User: Which surface of this MADF domain-containing protein from Rhipicephalinae does the antibody Fv cover?

Target: MDVEAFLEEVRLYPFLYDKTLPNYKDKEEKMNRWDLIGVLFGLTGMQAMLKFKNVRDRWMKIVSGVESSTRSGAPGNAGKIKWPLFAIIDNILRRTPHYAEK

Starting Fv: VH: QVQLEQSGAEVKKPGSSVKVSCKASGPTLRTGFVSWVRQAPGQGLEWMGRIHTYSHNTNYAQKFQGRVTFTADKSTATSYMELRSLKSEDTAVYYCARSSPGLTPITFEVWGLGTTVTVSS VL: DIVMTQSPLSLPVIPGEPASISCRSSQSLLYINSYNLLDWYLQKPGQSPQLLIYLVEYRASGVPDRFSGSGSGTDFTLTISRVEAEDVGVYYCLQGYLLLPPTFGGGTKLEIK

Predicted complex (target, then binder):
């Protein structure tokens, strides 16, 4: 599955993850949008939502310091992020007020 | 207003290649899928494949597998369709199409004006 | 591939009268028991295709309410309640189901008698 394309499609619909937006609490509208994104990638809406949740959860562990971001441990790169999806998900979530407090 | 601007008409000889461009302008400068659809004279619409302009992953219709290449340049918001080993049967209008953000990502909401490719000896 | 069969191939109508166009798929277009992945397009003479109806029944922006869509599973209908001269062109259905490739119907040419 093309996870980079998936995350870029989710980015088009901030109400799926930004609780400051009016339709963030509209469970039906959010699930309908997850369903439609899922069609593009061969996922159900629930599978799409869980895929995003898993990426977000890993991002949260990295930014909180619970999970090491530098799995290679190369000298001179200590503290550098090595997870390939980090730049994409960080760009999406760093702008989200709920997550910015971390 | 989302617009897709396509390159101009081309006349080609059999066995040559053609490369058609599709430039996005307006609020759809974000990434997404671009599909290519062709229409031979007097015939219906035929989906050729798609490319994601961020990941560059492609899906080609089986009929065109091995003869067509899609590319994309994010910095210019332009995608390209190159069709090789042209035959007279490839004479057609070639459209690019995509969904607009905000509503239904699985439909072709925005279409280019089409690029006529004529293959003749 | 999913085969989309349209009928009729040619549909002459008198302005002000209704018209119906049929689209049948070789397999169900129902996704997750909720969505039938079928769209309708109109290609007016000399123009690019334009979206009319998406997900069977929803009109695209700017599409007059004389256009409506219905159906489910494998059988779908586009209805024009009162045909106008500007409605002439070729109508295409499209399935956009998860199983690539998306496929168009063969088209229905609507003409004024």
């Amino acid at each position: 599955m093309d996870v980079e394309a998936f995350l870029e499609e989710v980015r088009l619909y901030p109400f799926l993850y930004d609780k400051t937006l009016p339709n963030y609490k509209d469970k039906e509208e959010k699930m309908n949008r997850w369903d439609l994104i899922g069609v593009l990638f061969g996922l159900t809406g629930m599978q799409a939502m869980l895929k995003f949740k898993n990426v977000r959860d890993r991002w949260m562990k990295i930014v909180s310091g619970v999970e090491s971001s530098t799995r290679s441990g190369a000298p001179g790169n200590a503290g550098k992020i090595k997870w390939p999806l980090f730049a994409i998900i960080d760009n999406i979530l760093r702008r989200t007020p709920h997550y910015a407090e971390k | 207003q989302v617009q897709l601007e396509q390159s101009g008409a081309e006349v080609k000889k059999p066995g040559s290649s053609v490369k058609v461009s599709c430039k996005a302008s307006g609020p759809t400068l974000r990434t997404g899928f671009v599909s290519w659809v062709r229409q031979a004279p007097g015939q219906g619409l035929e989906w050729m494949g798609r490319i994601h302009t961020y990941s560059h992953n492609t899906n080609y219709a089986q009929k065109f597998q091995g003869r067509v290449t899609f590319t994309a340049d994010k910095s210019t918001a332009t995608s390209y369709m190159e069709l090789r080993s042209l035959k007279s049967e490839d004479t057609a209008v070639y459209y690019c199409a995509r969904s607009s953000p905000g509503l239904t990502p699985i439909t072709f909401e925005v279409w280019g004006l089409g690029t006529t490719v004529t293959v003749s000896s | 591939d999913i085969v989309m069969t349209q009928s009729p191939l040619s549909l002459p109508v008198i302005p002000g009268e209704p018209a119906s166009i049929s689209c049948r798929s070789s397999q169900s277009l129902l996704y997750i028991n909720s969505y039938n992945l079928l769209d309708w397009y109109l290609q007016k003479p000399g123009q690019s295709p334009q979206l009319l109806i998406y997900l069977v029944e929803y009109r695209a922006s700017g599409v007059p309410d004389r256009f409506s869509g219905s159906g489910s599973g494998t059988d779908f209908t586009l209805t024009i309640s009162r045909v106008e001269a500007e409605d002439v062109g070729v109508y295409y259905c499209l399935q956009g189901y998860l199983l690539l490739p998306p496929t168009f119907g063969g088209g229905t040419k609507l003409e004024i008698k």

Advisor: Mainly two helices. With each chain numbered sequentially, heavy-chain loops cover acidic target D2, E4 and E8 and hydrophobic L36, V39, L40 and F41, while light-chain CDR-L1 lies around target N32, D35 and V39. All structures and binding effects here are computed, not measured.

User: What happens with heavy-chain N57→Y and P105→K?

Advisor: The design is far inferior by the score. In the parent, N57 hydrogen-bonds to target D2 and P105 rests on target L36 and L40. No reliable pose emerges, but lysine's charge may suit that hydrophobic patch poorly.

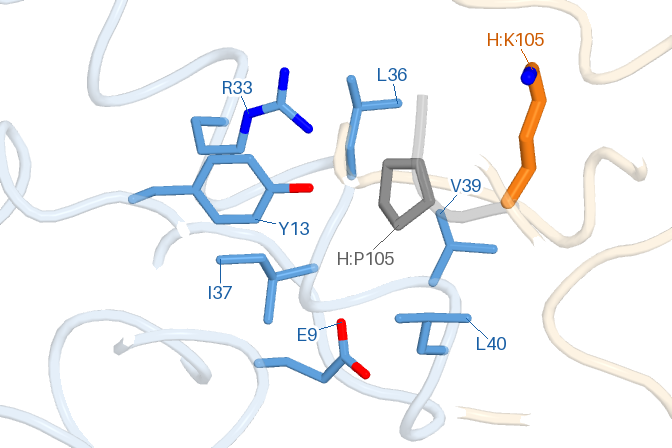
Heavy-chain P105→K overlaid on the parent's pose, old side chain gray, new orange, and target residues including L36 and L40 blue. The close-ups each come from a single predicted structure, whose polar contacts are dashed; a bond that most other predictions lack is treated as absent in the text.

User: And heavy-chain T31→Y, N57→Y and P105→Y with light-chain L37→M?

Advisor: These are predicted to impair binding severely. They also replace T31, which bonds to target E8, and L37, which touches target V39. Three tyrosines may crowd the interface, though their placement is uncertain.

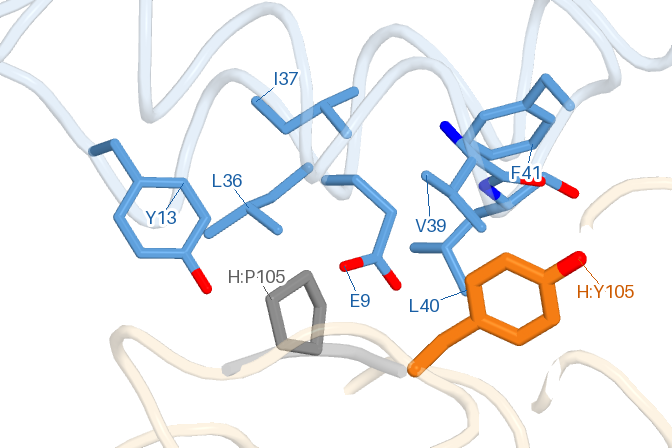
Heavy-chain P105→Y overlaid on the parent's pose near target L36, L40 and F41.

User: What about heavy-chain R30→G and G32→H?

Advisor: This CDR-H1 pair is predicted to improve binding and is carried forward. R30 has no stable contact, whereas G30's backbone bonds to target Y13. G32 only grazes target E9; H32 nestles against E8, E9 and L12 and makes a backbone hydrogen bond to E9. Filling that space plausibly helps, but neither swap is tested alone.

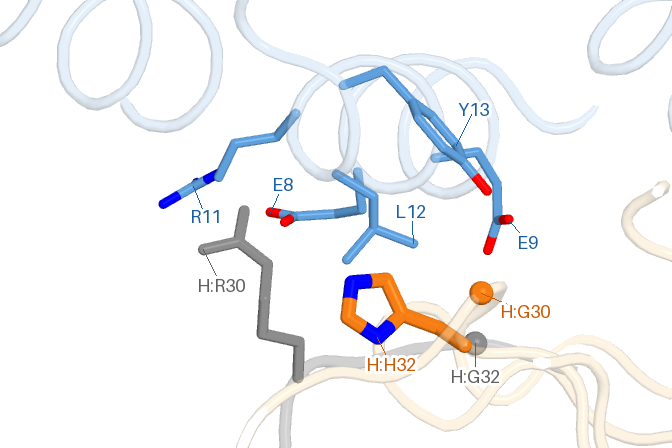
Heavy-chain G32→H and R30→G beside target E8, E9, L12 and Y13.

User: How about heavy-chain Y54→F and light-chain Y35→F?

Advisor: The design is superior by the score and becomes the parent. Both rings lose a hydroxyl but keep their packing, F54 on target E8 and F35 on target D35 and L36. The hydrogen bond to target N32 disappears, so the contacts don't explain the gain.

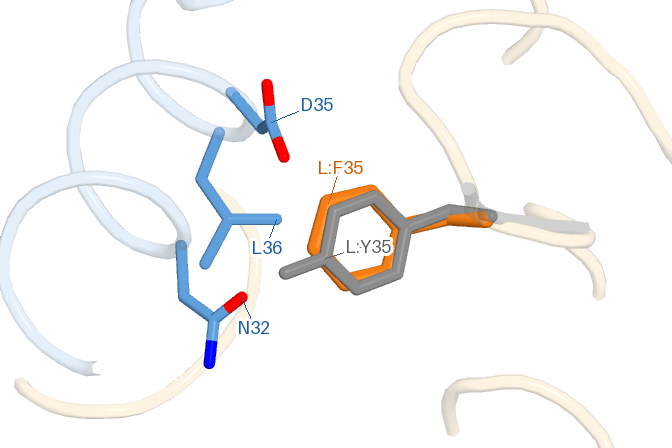
Light-chain Y35→F beside target N32, D35 and L36.

User: And heavy-chain H32→I with light-chain L98→I?

Advisor: Predicted binding is greatly impaired. The parent's H32 lies against target E8, E9 and L12, and its L98 against target V39 and G42. Isoleucine branches close to the backbone and may fit badly, but there is no dependable pose to check.

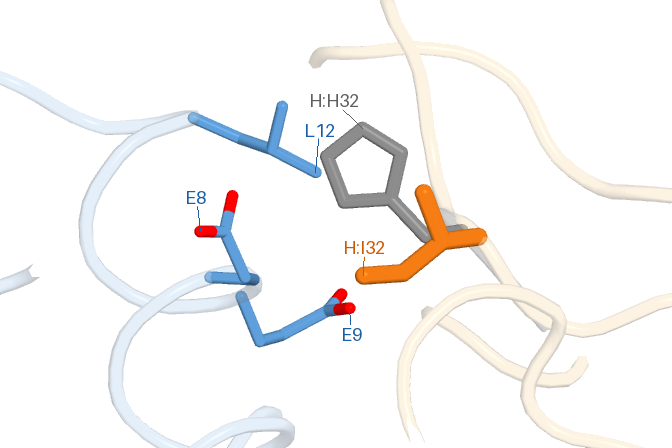
Heavy-chain H32→I with target E8, E9 and L12.

User: What of heavy-chain T31→S and F54→L with light-chain S34→K and L98→N?

Advisor: Together they are predicted to improve binding, and all four are kept. Where S34 only brushes target D35, K34 forms a salt bridge with it and a hydrogen bond to target N32. S31 and L54 retain their contacts with target E9 and E8, respectively, while N98 lets go of target V39 and G42. The charge pairing is a likely contributor, though it isn't isolated.

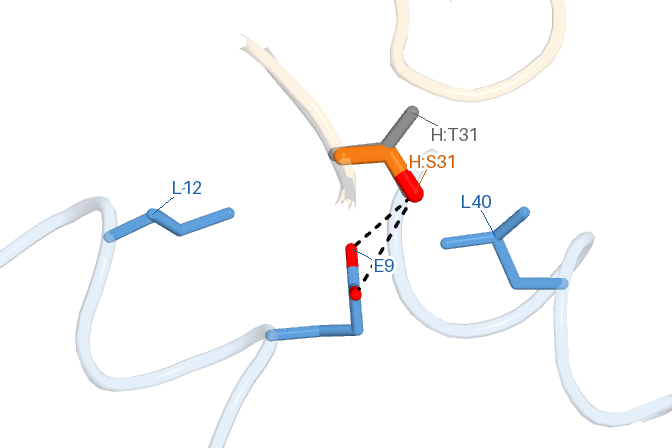
Heavy-chain T31→S near target E9, L12 and L40.

User: How do light-chain N33→G and L99→A fare?

Advisor: The score is essentially unchanged, so the parent stays. Neither N33 nor G33 steadily engages the target. A99 keeps leucine's contact with target V39 but no longer reaches L40, suggesting that this particular contact is dispensable.

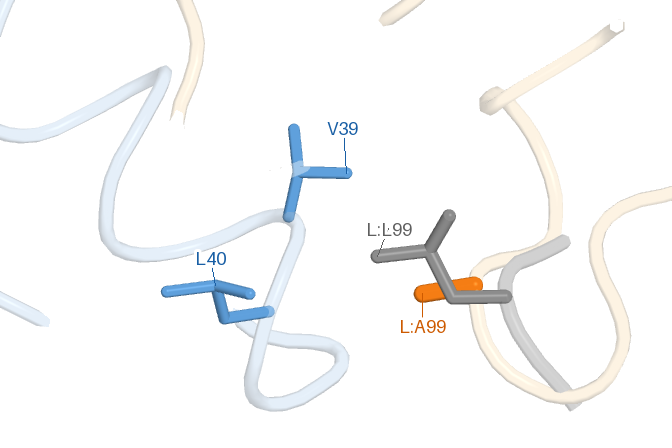
Light-chain L99→A beside target V39 and L40.

User: And heavy-chain L29→V and H32→N with light-chain I32→V and F35→K?

Advisor: By the score, this is far inferior. Heavy-chain position 29 still makes no steady contact, and heavy-chain N32 bonds to target E9 without histidine's packing on E8 and L12. Light-chain V32 and K35 give up packing around target D35 and L36, the pose shifts, and light-chain K34 loses its salt bridge. Polar contacts apparently fail to replace the lost fit.

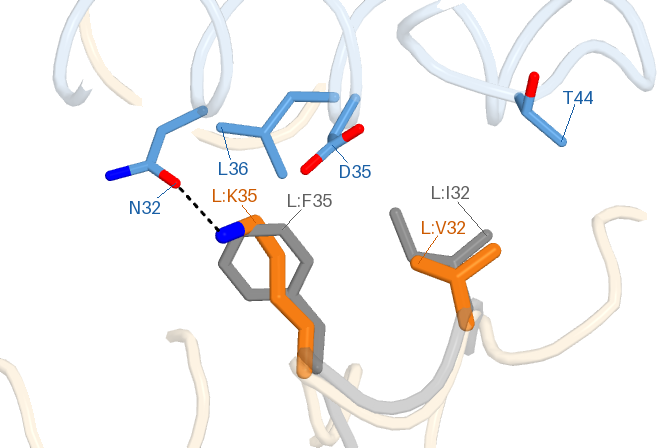
Light-chain F35→K and I32→V near target N32, D35, L36 and T44.

User: What do heavy-chain S55→H and P105→M do?

Advisor: They are predicted to impair binding. H55 adds packing on target E8 but lacks serine's hydrogen bond to D2. M105 keeps target L40 and leaves L36 for E9, Y13 and I37. That wider reach may not repay losing the bond and proline's rigidity.

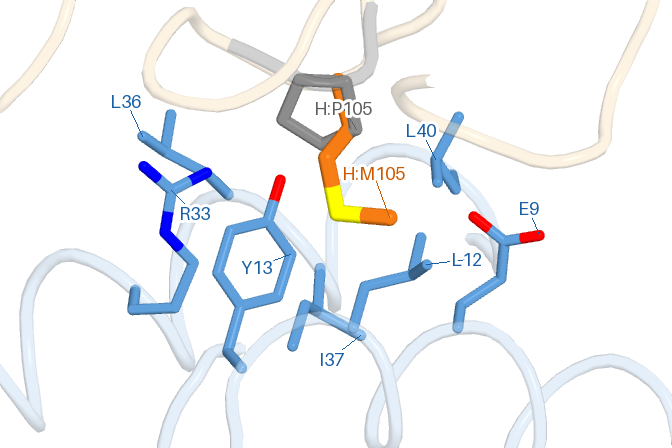
Heavy-chain P105→M among target E9, Y13, L36, I37 and L40.

User: And heavy-chain F33→A with L54→H?

Advisor: That design is far inferior by the score. F33 spans both target helices, touching E9, L40 and F41, whereas alanine merely grazes L12. Position 54 moves from target E8 to R11. Removing the bridging ring probably leaves a gap.

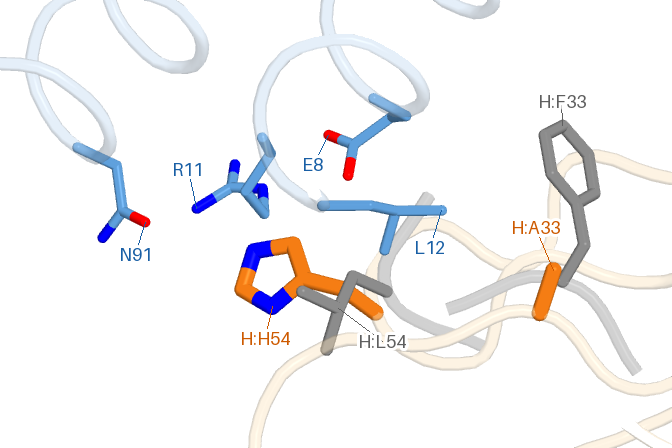
Heavy-chain F33→A and L54→H near target E8, R11 and L12, with the parent overlaid on the new pose.

User: What about heavy-chain N57→S and T104→S?

Advisor: Predicted binding is about level, and neither swap is kept. S57 stays against target D2 and adds a hydrogen bond, while S104 loses most of threonine's contact with target L36. The effects may cancel, or both may be small.

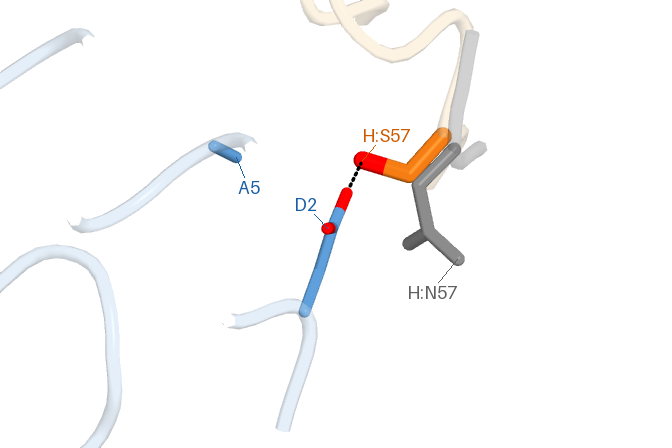
Heavy-chain N57→S beside target D2 and A5.

User: How about heavy-chain F33→W and L103→I?

Advisor: The pair is predicted to impair binding sharply. W33 keeps target L40 but loses E9 and F41, and I103 lacks leucine's backbone bond to target R33. Heavy-chain S31 and H32 also lose their bonds to target E9, so the larger ring may displace CDR-H1.

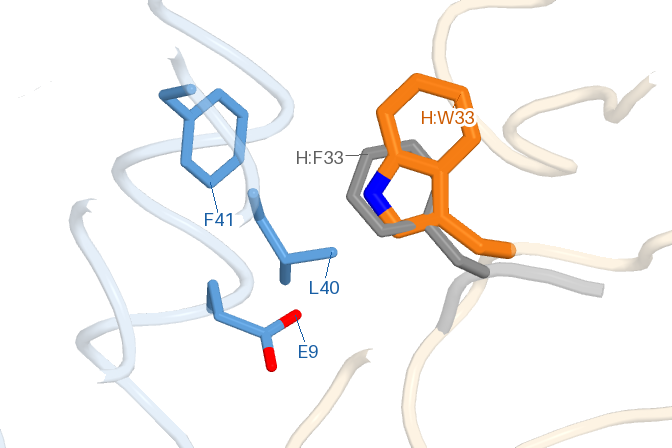
Heavy-chain F33→W with target E9, L40 and F41.

User: And heavy-chain L29→D, F33→Y and P105→D with light-chain L99→N?

Advisor: This is far inferior by the score. L29 has no steady target contact, but the parent's F33, P105 and L99 all meet target L40. The new complex cannot be placed reliably; surrounding a leucine with polar and charged groups is presumably costly.

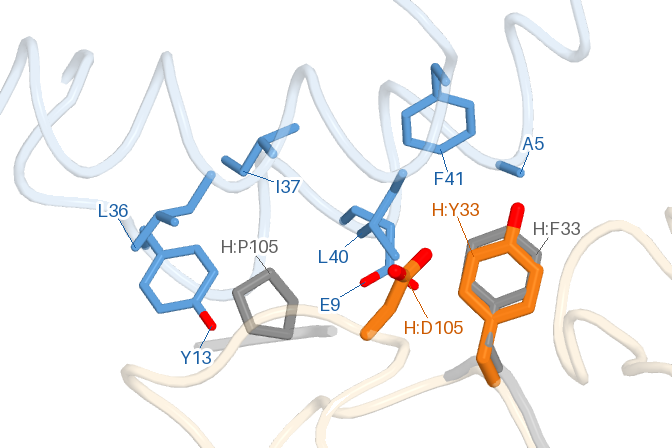
Heavy-chain P105→D and F33→Y overlaid on the parent's pose near target E9, L36, L40 and F41.

User: What comes of heavy-chain S31→K and N57→R?

Advisor: Modelled binding is heavily impaired. K31 trades serine's bond to target E9 for a salt bridge with E8, but approaches positively charged target R11. R57, like asparagine, simply rests on target D2. Heavy-chain H32 and H52 lose their bonds to target E9 too, so repulsion and a broken network may outweigh the new bridge.

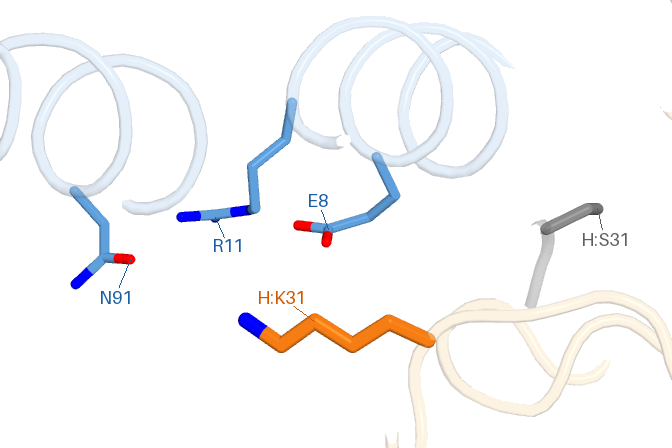
Heavy-chain S31→K near target E8 and R11, with the parent overlaid on the new pose.

User: And heavy-chain S55→D and N57→F with light-chain Y31→R and L37→V?

Advisor: By the score, they are much inferior. In the parent, S55 and N57 meet target D2, Y31 and L37 cover target V39, and Y31 bonds to target L43's backbone. The new pose is unresolved, but aspartate may repel target D2 and E4 while the light-chain swaps uncover V39.

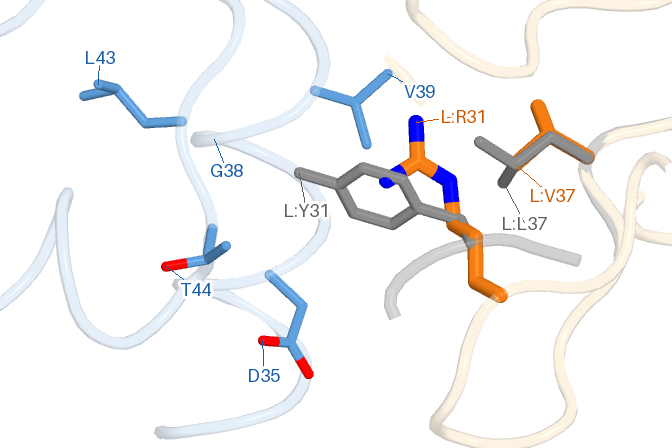
Light-chain Y31→R and L37→V overlaid on the parent's pose near target D35, V39 and L43.

User: What about heavy-chain S31→N, L54→I and S55→R with light-chain L99→M?

Advisor: These are predicted to impair binding. R55 exchanges the bond to target D2 for a salt bridge with E4, and N31 leaves target E9 for L40. I54 stays on target E8, while M99 slides from target V39 toward F41 and G42. Again, a new charge pair seems not to offset lost hydrogen bonds.

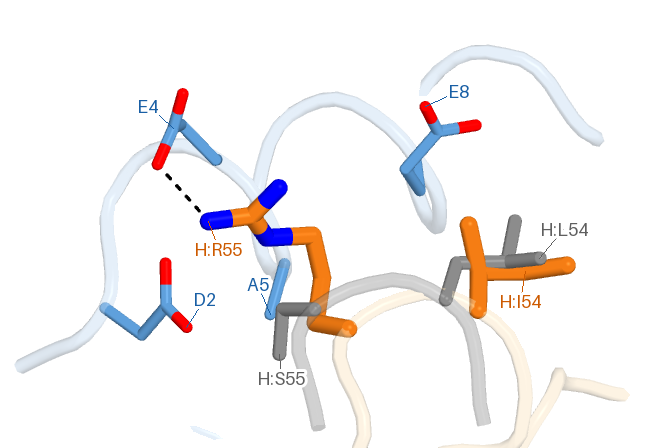
Heavy-chain S55→R and L54→I beside target D2, E4, A5 and E8.

User: Which design is best overall?

Advisor: The one carrying heavy-chain R30→G, T31→S, G32→H and Y54→L with light-chain S34→K, Y35→F and L98→N. It is far superior to the start by the score, and its interface is confidently predicted.

Its sequence: VH: QVQLEQSGAEVKKPGSSVKVSCKASGPTLGSHFVSWVRQAPGQGLEWMGRIHTLSHNTNYAQKFQGRVTFTADKSTATSYMELRSLKSEDTAVYYCARSSPGLTPITFEVWGLGTTVTVSS VL: DIVMTQSPLSLPVIPGEPASISCRSSQSLLYINKFNLLDWYLQKPGQSPQLLIYLVEYRASGVPDRFSGSGSGTDFTLTISRVEAEDVGVYYCLQGYNLLPPTFGGGTKLEIK

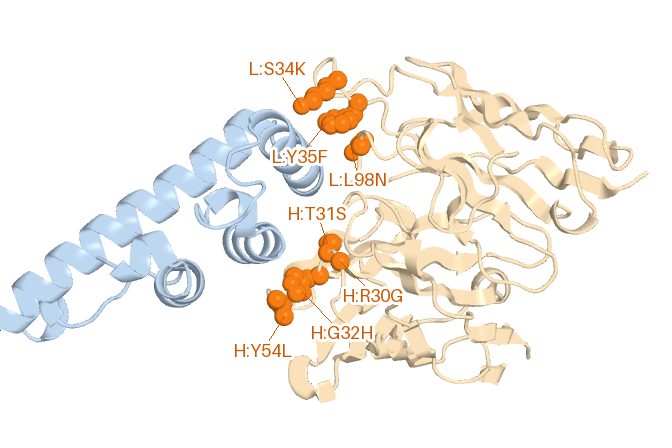
The final complex, target pale blue and binder pale orange, with side chains changed from the start as orange spheres.

User: So what does this target want from a binder?

Advisor: The predictions favor close-fitting nonpolar cover for target L36, V39, L40 and F41, supplied by heavy-chain F33, P105 and I106 and light-chain Y31, F35 and L37. Around it, they favor hydrogen bonds from heavy-chain S31, H32 and H52 to target E9, from heavy-chain R50 to target L40's backbone, and from heavy-chain L103's backbone to target R33. Small polar residues at heavy-chain 55 and 57 suit target D2, and lysine at light-chain 34 suits target D35.

Because the swaps come in groups, individual preferences are inferences. The predictions argue against resizing heavy-chain F33, replacing heavy-chain H32 or P105, putting bulky residues at heavy-chain 55 or 57, and adding positive charge at the expense of the hydrogen bonds to target E9.